Researcher: The target is the SKP1 component POZ domain-containing protein from Marchantia polymorpha, possibly just one domain of it.

Target sequence: MDTEYTLKSGDGKMFEVGMEVVSHCQLLQFVIEDTCSSLIPTPMVNGETLRDFIKLAKAMDSHPEICKEYLLNVDLPILVQLIAAADYLICTKFLELAVKVANDRVSEESCLDMLNKHLSPSRSGHYANILVEMRSMKV

Starting minibinder: MSEEERRRLRELIAELASEWARAEDAPPPTEEEIDELVDELLSYEDRDEHRAQALVAKFYVKRAERAR

In silico complex, binder last:
């Protein structure tokens, strides 16, 4: 029986997840390790983004090609939000895939423009790091 | 111990906690609670923004547990 957790998005939507999602997210693992709570708020991730993230994280190990195809085809603002969510949740495998897809889809300049349009002032440093990684990933 | 490094980490913790407080409609940490978070952050070799995010997240989850 897999342990079940509830993730609460920034706009209050609730999602039940198991270890198949939690194991990808170092933020969630750190919180779970030291608490008795089965409810974990993720306030920096809205419900629509969290729903997409959970769906892709469930498929990441068994069907990475499906995840890649989805990321290749979503609207660019959605891809940027997923990159930000993966960074916040400290989900390295997802983040690397999403950044690689972003580098394939658009010029670095276009991706920077989209990130700048969606950056919050308090998250600017994190998104700048993502932009630097995307610039260097062409190798 | 560097006073400048401690001040920088304190500002980072306070900023992240402010975002949490706003998003969850919850009270911010007290000054003593912020100092405790900074002390915990200083105990890690990787004192980066991800570690600070994780500590603030844990703080709010633990506060919610105690309030029940």
């Amino acid at each position: 029986m897999d342990t079940e957790y509830t993730l609460k998005s920034g706009d209050g939507k609730m999602f039940e997840v198991g270890m198949e999602v939690v194991s990808h997210c170092q933020l969630l693992q750190f919180v779970i390790e030291d608490t008795c709570s089965s409810l974990i708020p993720t306030p920096m991730v809205n419900g629509e983004t969290l729903r997409d993230f959970i769906k892709l994280a469930k498929a990441m190990d068994s069907h990475p090609e499906i995840c890649k195809e989805y990321l290749l085809n979503v609207d660019l603002p959605i891809l940027v939000q997923l990159i930000a969510a993966a960074d916040y949740l400290i989900c390295t495998k997802f983040l690397e895939l999403a950044v690689k897809v972003a580098n394939d889809r658009v010029s670095e300049e276009s991706c920077l423009d989209m990130l700048n349009k969606h950056l919050s002032p308090s998250r600017s440093g994190h998104y700048a790091n993502i932009l630097v990684e995307m610039r260097s990933m062409k190798v | 111990m560097s006073e400048e490094e401690r001040r920088r980490l304190r500002e980072l913790i306070a900023e992240l906690a402010s975002e949490w407080a706003r998003a969850e409609d919850a009270p911010p940490p007290t000054e003593e609670e912020i100092d405790e978070l900074v002390d915990e952050l200083l105990s890690y070799e990787d004192r980066d923004e991800h570690r600070a995010q994780a500590l603030v997240a844990k703080f709010y989850v633990k506060r919610a547990e105690r309030a029940r």

Modeller: All structures and effects here are computed, with each predicted complex scored at its interface, and none is measured.

Researcher: What does L to W at binder position 55 do?

Modeller: Predicted binding is weaker. L55, in helix 3, rests against the target's F30, and the mutant has no reliable placement on the target. The large indole ring may not fit there. The starting design remains the reference.

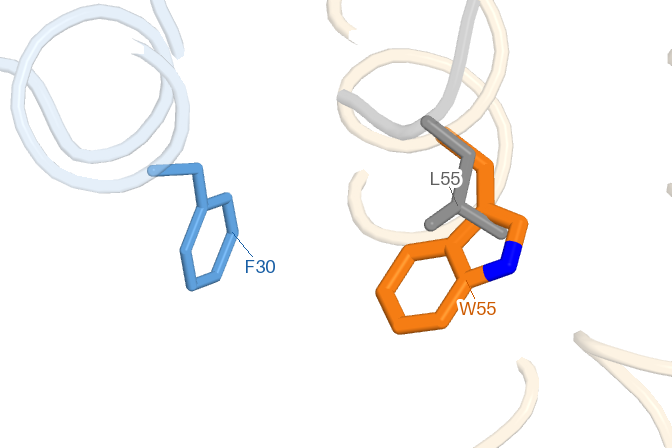
L to W at position 55 near the target's F30, with the old side chain in gray, the new one in orange and target residues in blue. These views use one predicted model apiece and draw its polar contacts as dashes; only those that persist from model to model count as bonds in the text.

Researcher: What about E to R at position 19 with E to M at position 24?

Modeller: The predicted effect is negative. In helix 1, E19 touches the target's M44 and hydrogen bonds to its S122, while E24 lies against its P41 and forms a salt bridge with its K8. The mutant's binding position is uncertain. Removing either acid could be responsible.

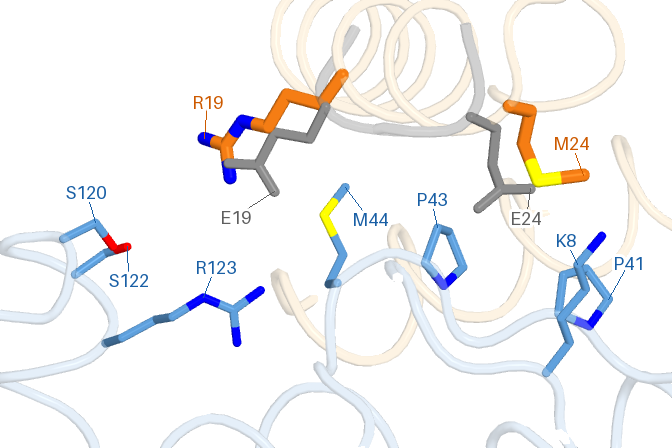
E to R at position 19 and E to M at position 24, with target residues including K8, P41, M44 and S122.

Researcher: And A to L at position 23 with Q to N at position 53?

Modeller: That is a predicted gain, and the mutant becomes the reference. A23 in helix 1 touches the target's P43, whereas L23 also reaches its M44. In helix 3, the shorter N53 keeps the contact with the target's Y88. Extra nonpolar packing plausibly helps, though neither edit is tested alone.

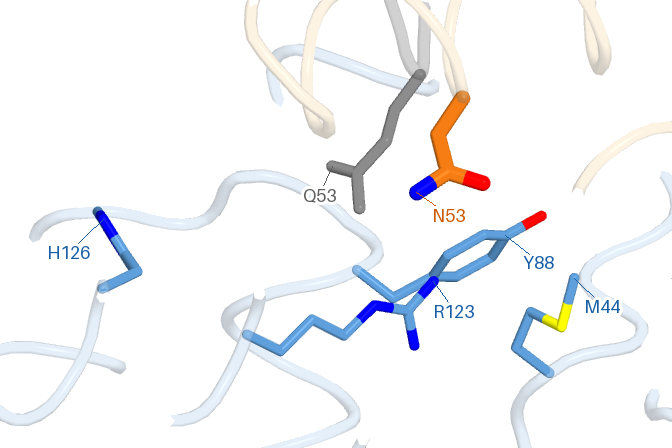
Q to N at position 53, with the target's M44, Y88, R123 and H126.

Researcher: How does L to P at position 23 fare with V to W at position 61?

Modeller: Predicted binding is much weaker, with no dependable docking. In the reference, L23 covers the target's P43 and M44, and V61 in helix 3 meets its V31 and T35. Proline could distort helix 1, and tryptophan could crowd the other site.

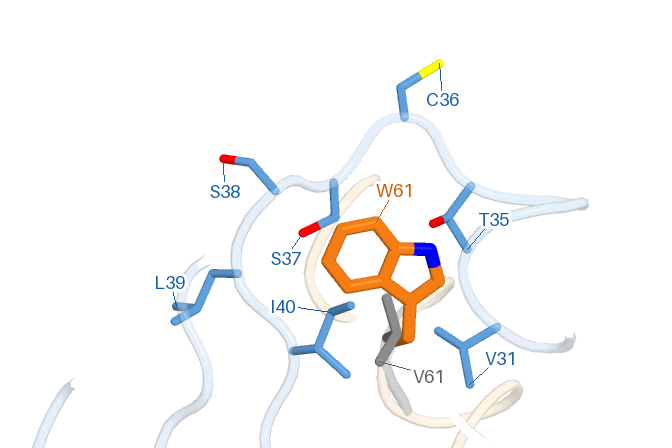
V to W at position 61, overlaid on the reference pose, with target residues including V31 and T35.

Researcher: Take W to I at position 20 and E to Q at position 49.

Modeller: This mutant is inferior by the score. W20 in helix 1 lies on the target's P41 and P43, but I20 shifts to P43 and M44. Q49 in helix 3 touches the target's H126, where E49 has no steady partner in this reference. Other contacts appear too, so the loss is not obvious from the interface, although giving up P41 may matter.

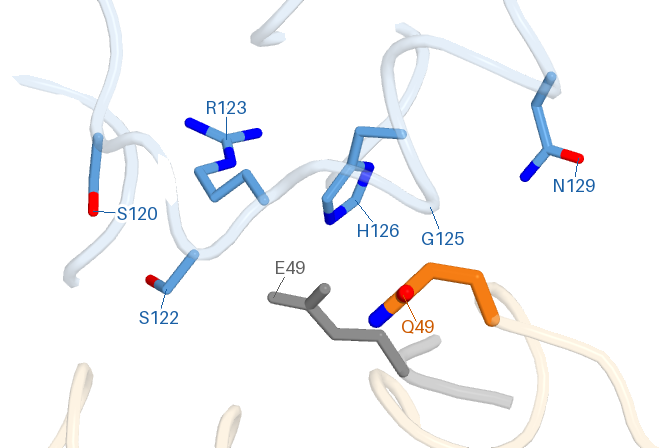
E to Q at position 49, with target residues including S120, S122 and H126.

Researcher: What happens with A to W at position 54 and E to S at position 65?

Modeller: The pair is predicted to be severely damaging, and the complex cannot be placed with confidence. Both sit in helix 3. A54 faces the target's F30, while E65 touches its T35 and C36 and hydrogen bonds to the C36 backbone. Tryptophan may be too bulky, or serine too short.

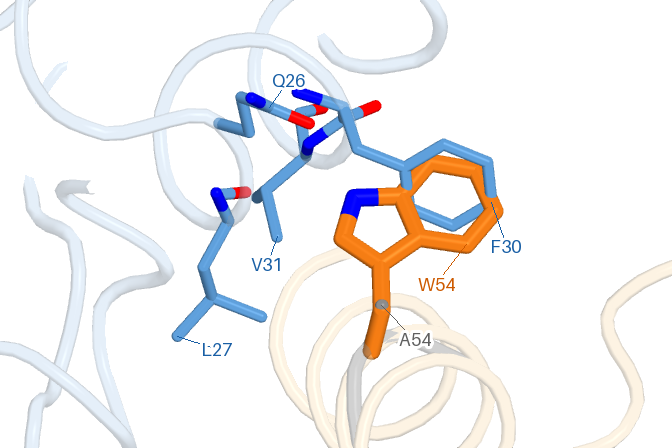
A to W at position 54, overlaid on the reference pose, with the target's Q26, L27, F30 and V31.

Researcher: And L to M at position 55 combined with V to W at position 61?

Modeller: A large predicted loss follows. L55 normally meets the target's F30, and V61 its V31 and T35, but the mutant finds no convincing arrangement. Methionine is a fairly conservative replacement, so I suspect W61, without being able to separate them.

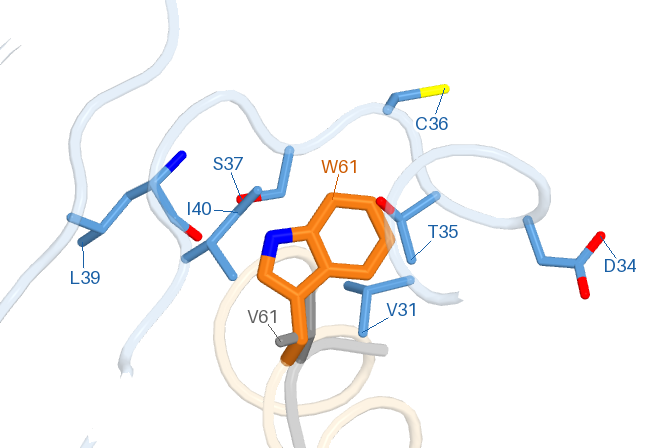
V to W at position 61, overlaid on the reference pose, with target residues including V31, D34 and T35.

Researcher: What about E to L at position 24 with V to I at position 61?

Modeller: The predicted effect is strongly negative, and the pose is unreliable. Leucine cannot reproduce the salt bridge from E24 to the target's K8. Isoleucine adds just one carbon to the valine facing the target's V31 and T35, but even that might matter in a tight space.

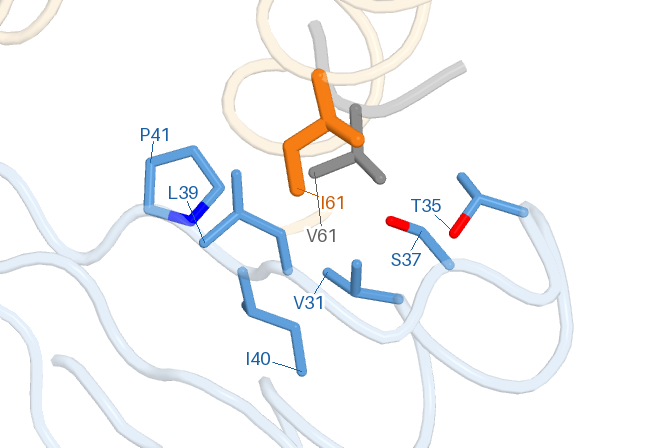
V to I at position 61, with target residues including V31, T35 and L39.

Researcher: Consider K to Y at position 58 with V to N at position 61.

Modeller: The mutant is far inferior by the score and has no trustworthy pose. K58 in helix 3 lies along the target's F30 and pairs with its acidic D34. Tyrosine removes that positive charge, while asparagine puts a polar amide where the target's V31 meets the binder. Either could hurt.

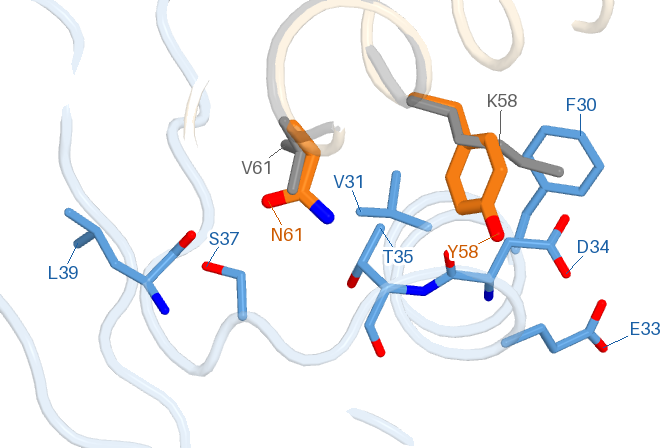
K to Y at position 58 and V to N at position 61, overlaid on the reference pose, with target residues including F30, V31, D34 and T35.

Researcher: What does V to L at position 61 do alone?

Modeller: Predicted binding is far weaker, again without a credible pose. This time the loss belongs to one position. Leucine is also nonpolar, so the site by the target's V31 and T35 seems to need valine's compact shape as well as its chemistry.

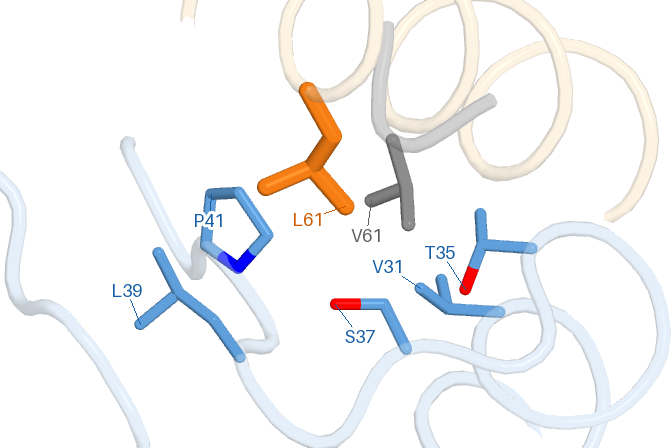
V to L at position 61, with target residues including V31, T35 and P41.

Researcher: And W to F at position 20?

Modeller: It is predicted to be advantageous, and F20 joins the reference. Like tryptophan, it lies against the target's P41 and P43, and aromatic faces generally suit proline rings. The binder's K58 gains a hydrogen bond to the backbone of target F30, and its E65 now touches target S37. The smaller ring may let the whole binder settle better.

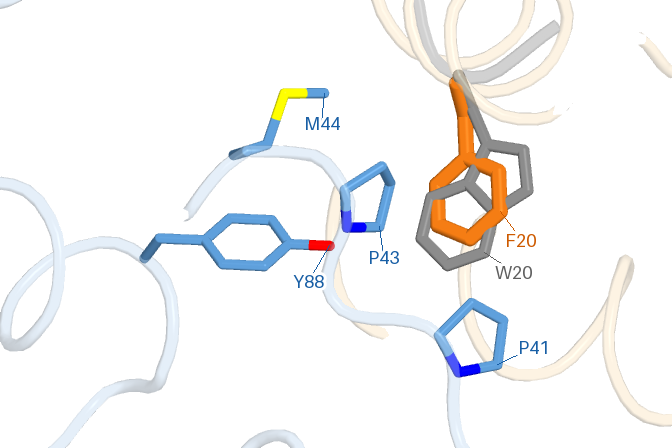
W to F at position 20, with the target's P41, P43, M44 and Y88.

Researcher: How about E to P at position 49?

Modeller: Predicted binding weakens. In the current reference, E49 hydrogen bonds to the target's S120 and S122, whereas P49 has no lasting contact. The new contacts of binder K58 and E65 also disappear. The loss could reflect missing polar bonds or a disturbed helix 3.

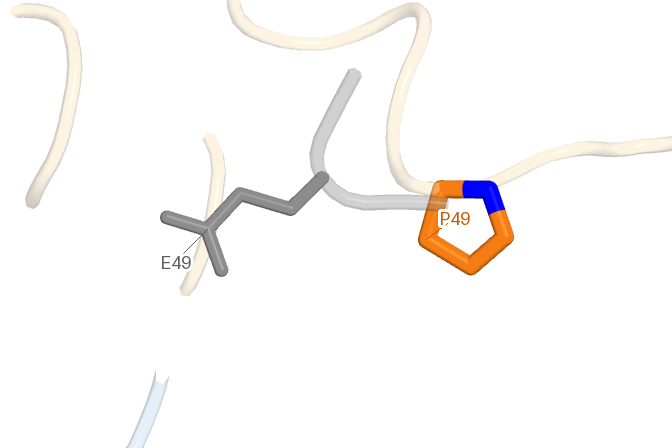
E to P at position 49, with the old binder overlaid on the new pose and no target residue near enough to draw.

Researcher: What comes of V to Q at position 61 with E to V at position 65?

Modeller: The predicted loss is large, and the docking is unresolved. Glutamine is longer and more polar than the valine beside the target's V31 and T35. At position 65, a valine side chain cannot make glutamate's hydrogen bonds to the backbone of target C36 and S37. Both could contribute.

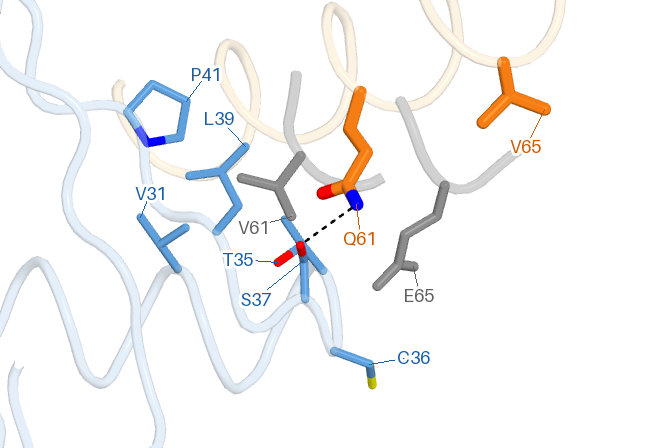
V to Q at position 61 and E to V at position 65, with target residues including V31, T35, C36 and S37.

Researcher: And H to Q at position 50 with K to M at position 58?

Modeller: The predicted effect is negative. Q50 in helix 3 preserves histidine's hydrogen bonds to the target's D87 and its packing against I90, but loses R123. M58 still lies along the target's F30, V31 and D34, without the salt bridge to D34 or the bond to the F30 backbone. Packing alone apparently does not make up for these polar interactions.

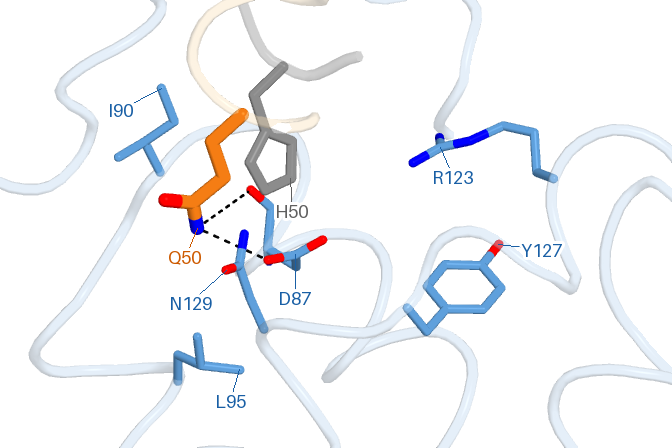
H to Q at position 50, with target residues including D87, I90 and R123.

Researcher: What about F to E at position 20?

Modeller: That edit is predicted to be highly damaging. E20 retains the target's P43 but loses P41, and binder K58 loses its contact with target V31 and its bond to the F30 backbone. A charged group is probably a poor cover for these nonpolar prolines.

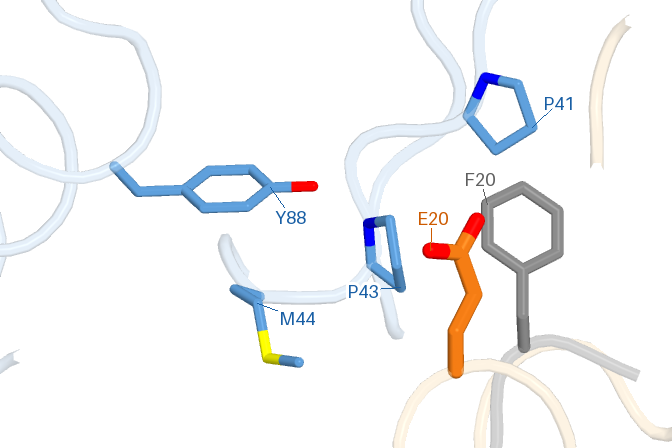
F to E at position 20, with the target's P41, P43, M44 and Y88.

Researcher: Take E to A at position 11 with R to P at position 47.

Modeller: The mutant is superior by the score, so both edits carry forward. Neither original residue has a steady target contact. A11 in helix 1 only grazes the target's S122, and P47, in a loop, has no regular partner. The benefit may be indirect: binder L12 now meets target R123, and binder E15 hydrogen bonds to target S120 and S122, though some packing is lost elsewhere.

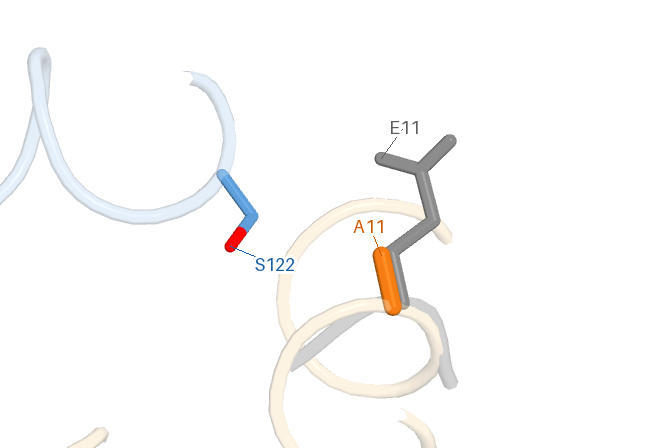
E to A at position 11 near the target's S122, with the old binder overlaid on the new pose.

Researcher: How does L to V at position 12 do with A to I at position 54?

Modeller: Predicted binding is stronger, and this becomes the reference. V12 in helix 1 keeps the target's R123 and adds S122. A54 reaches only the target's F30, while I54 also meets its L27 and I90. Isoleucine plausibly fills a hydrophobic patch that alanine leaves open and tryptophan may overfill, though the edits share the credit.

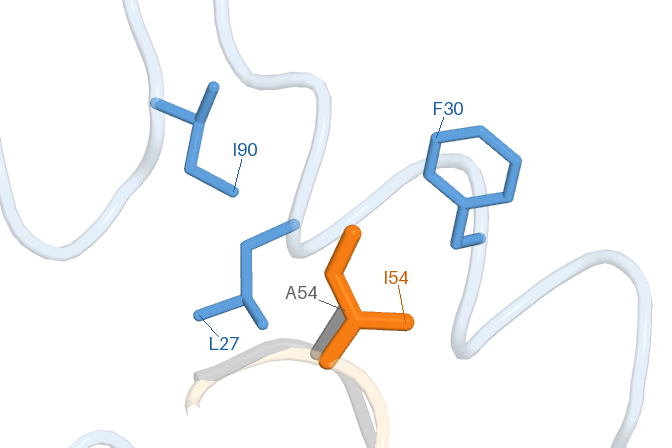
A to I at position 54, with the target's L27, F30 and I90.

Researcher: And A to K at position 57?

Modeller: The predicted effect is sharply negative, with no reliable pose. A57 in helix 3 just brushes the target's L27 and V31. Lysine would probably force a long, charged chain into a narrow nonpolar gap, so a light contact need not mean spare room.

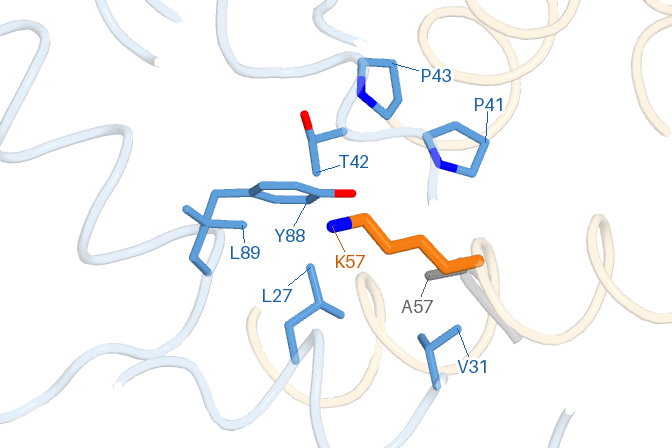
A to K at position 57, overlaid on the reference pose, with target residues including L27, V31 and Y88.

Researcher: What about H to I at position 50 with E to R at position 65?

Modeller: Predicted binding is much weaker. I50 still touches the target's I90, but loses H126 and the hydrogen bonds to D87. R65 bonds to the backbone of target T35 in place of C36 and S37. Both polar anchors change, so neither edit can be blamed alone.

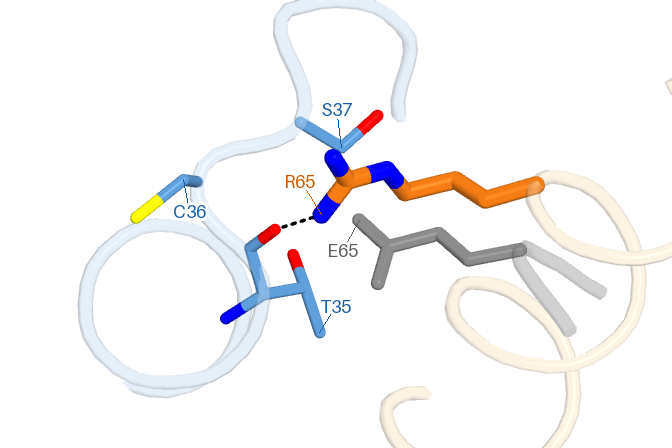
E to R at position 65, with the target's T35, C36 and S37.

Researcher: Which design is best overall?

Modeller: The reference carrying A11, V12, F20, L23, P47, N53 and I54. It is far superior to the start by the score, and its interface is confidently predicted.

Final sequence: MSEEERRRLRAVIAELASEFARLEDAPPPTEEEIDELVDELLSYEDPDEHRANILVAKFYVKRAERAR

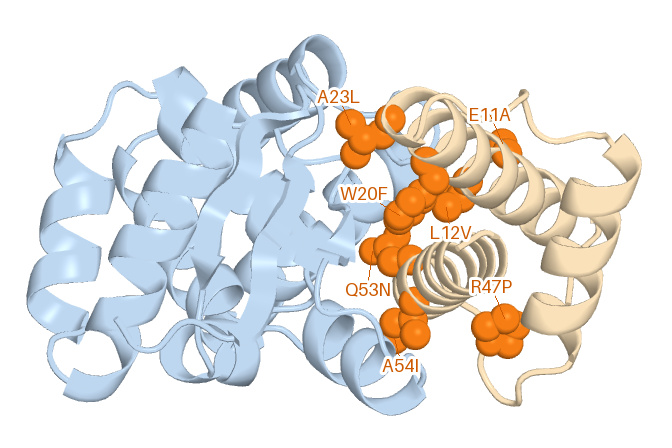
The final complex, with the target in pale blue, the binder in pale orange and side chains that differ from the start as orange spheres.

Researcher: So what does this target want from a binder?

Modeller: The predictions favor closely fitted nonpolar side chains on helices 1 and 3. Binder F20 and L23 cover the target's P41 and P43, and binder I54 meets its L27, F30 and I90. Positions 57 and 61, near the target's V31, appear to need small residues, alanine and valine respectively.

Around these, the predictions favor keeping the polar partners. Binder E24 pairs with target K8, and binder K58 with target D34. Hydrogen bonds join binder H50 to target D87, binder N53 to the backbone of target Y88, and binder E65 to the backbone of target C36 and S37. Binder E15 and E49 bond around target S120, S122 and H126. Much of the support for these comes from paired edits or contacts alone, so their individual importance is less certain.

The predictions argue against charge at binder positions 20 and 57, tryptophan at 55, proline at 49, and anything larger or more polar than valine at 61.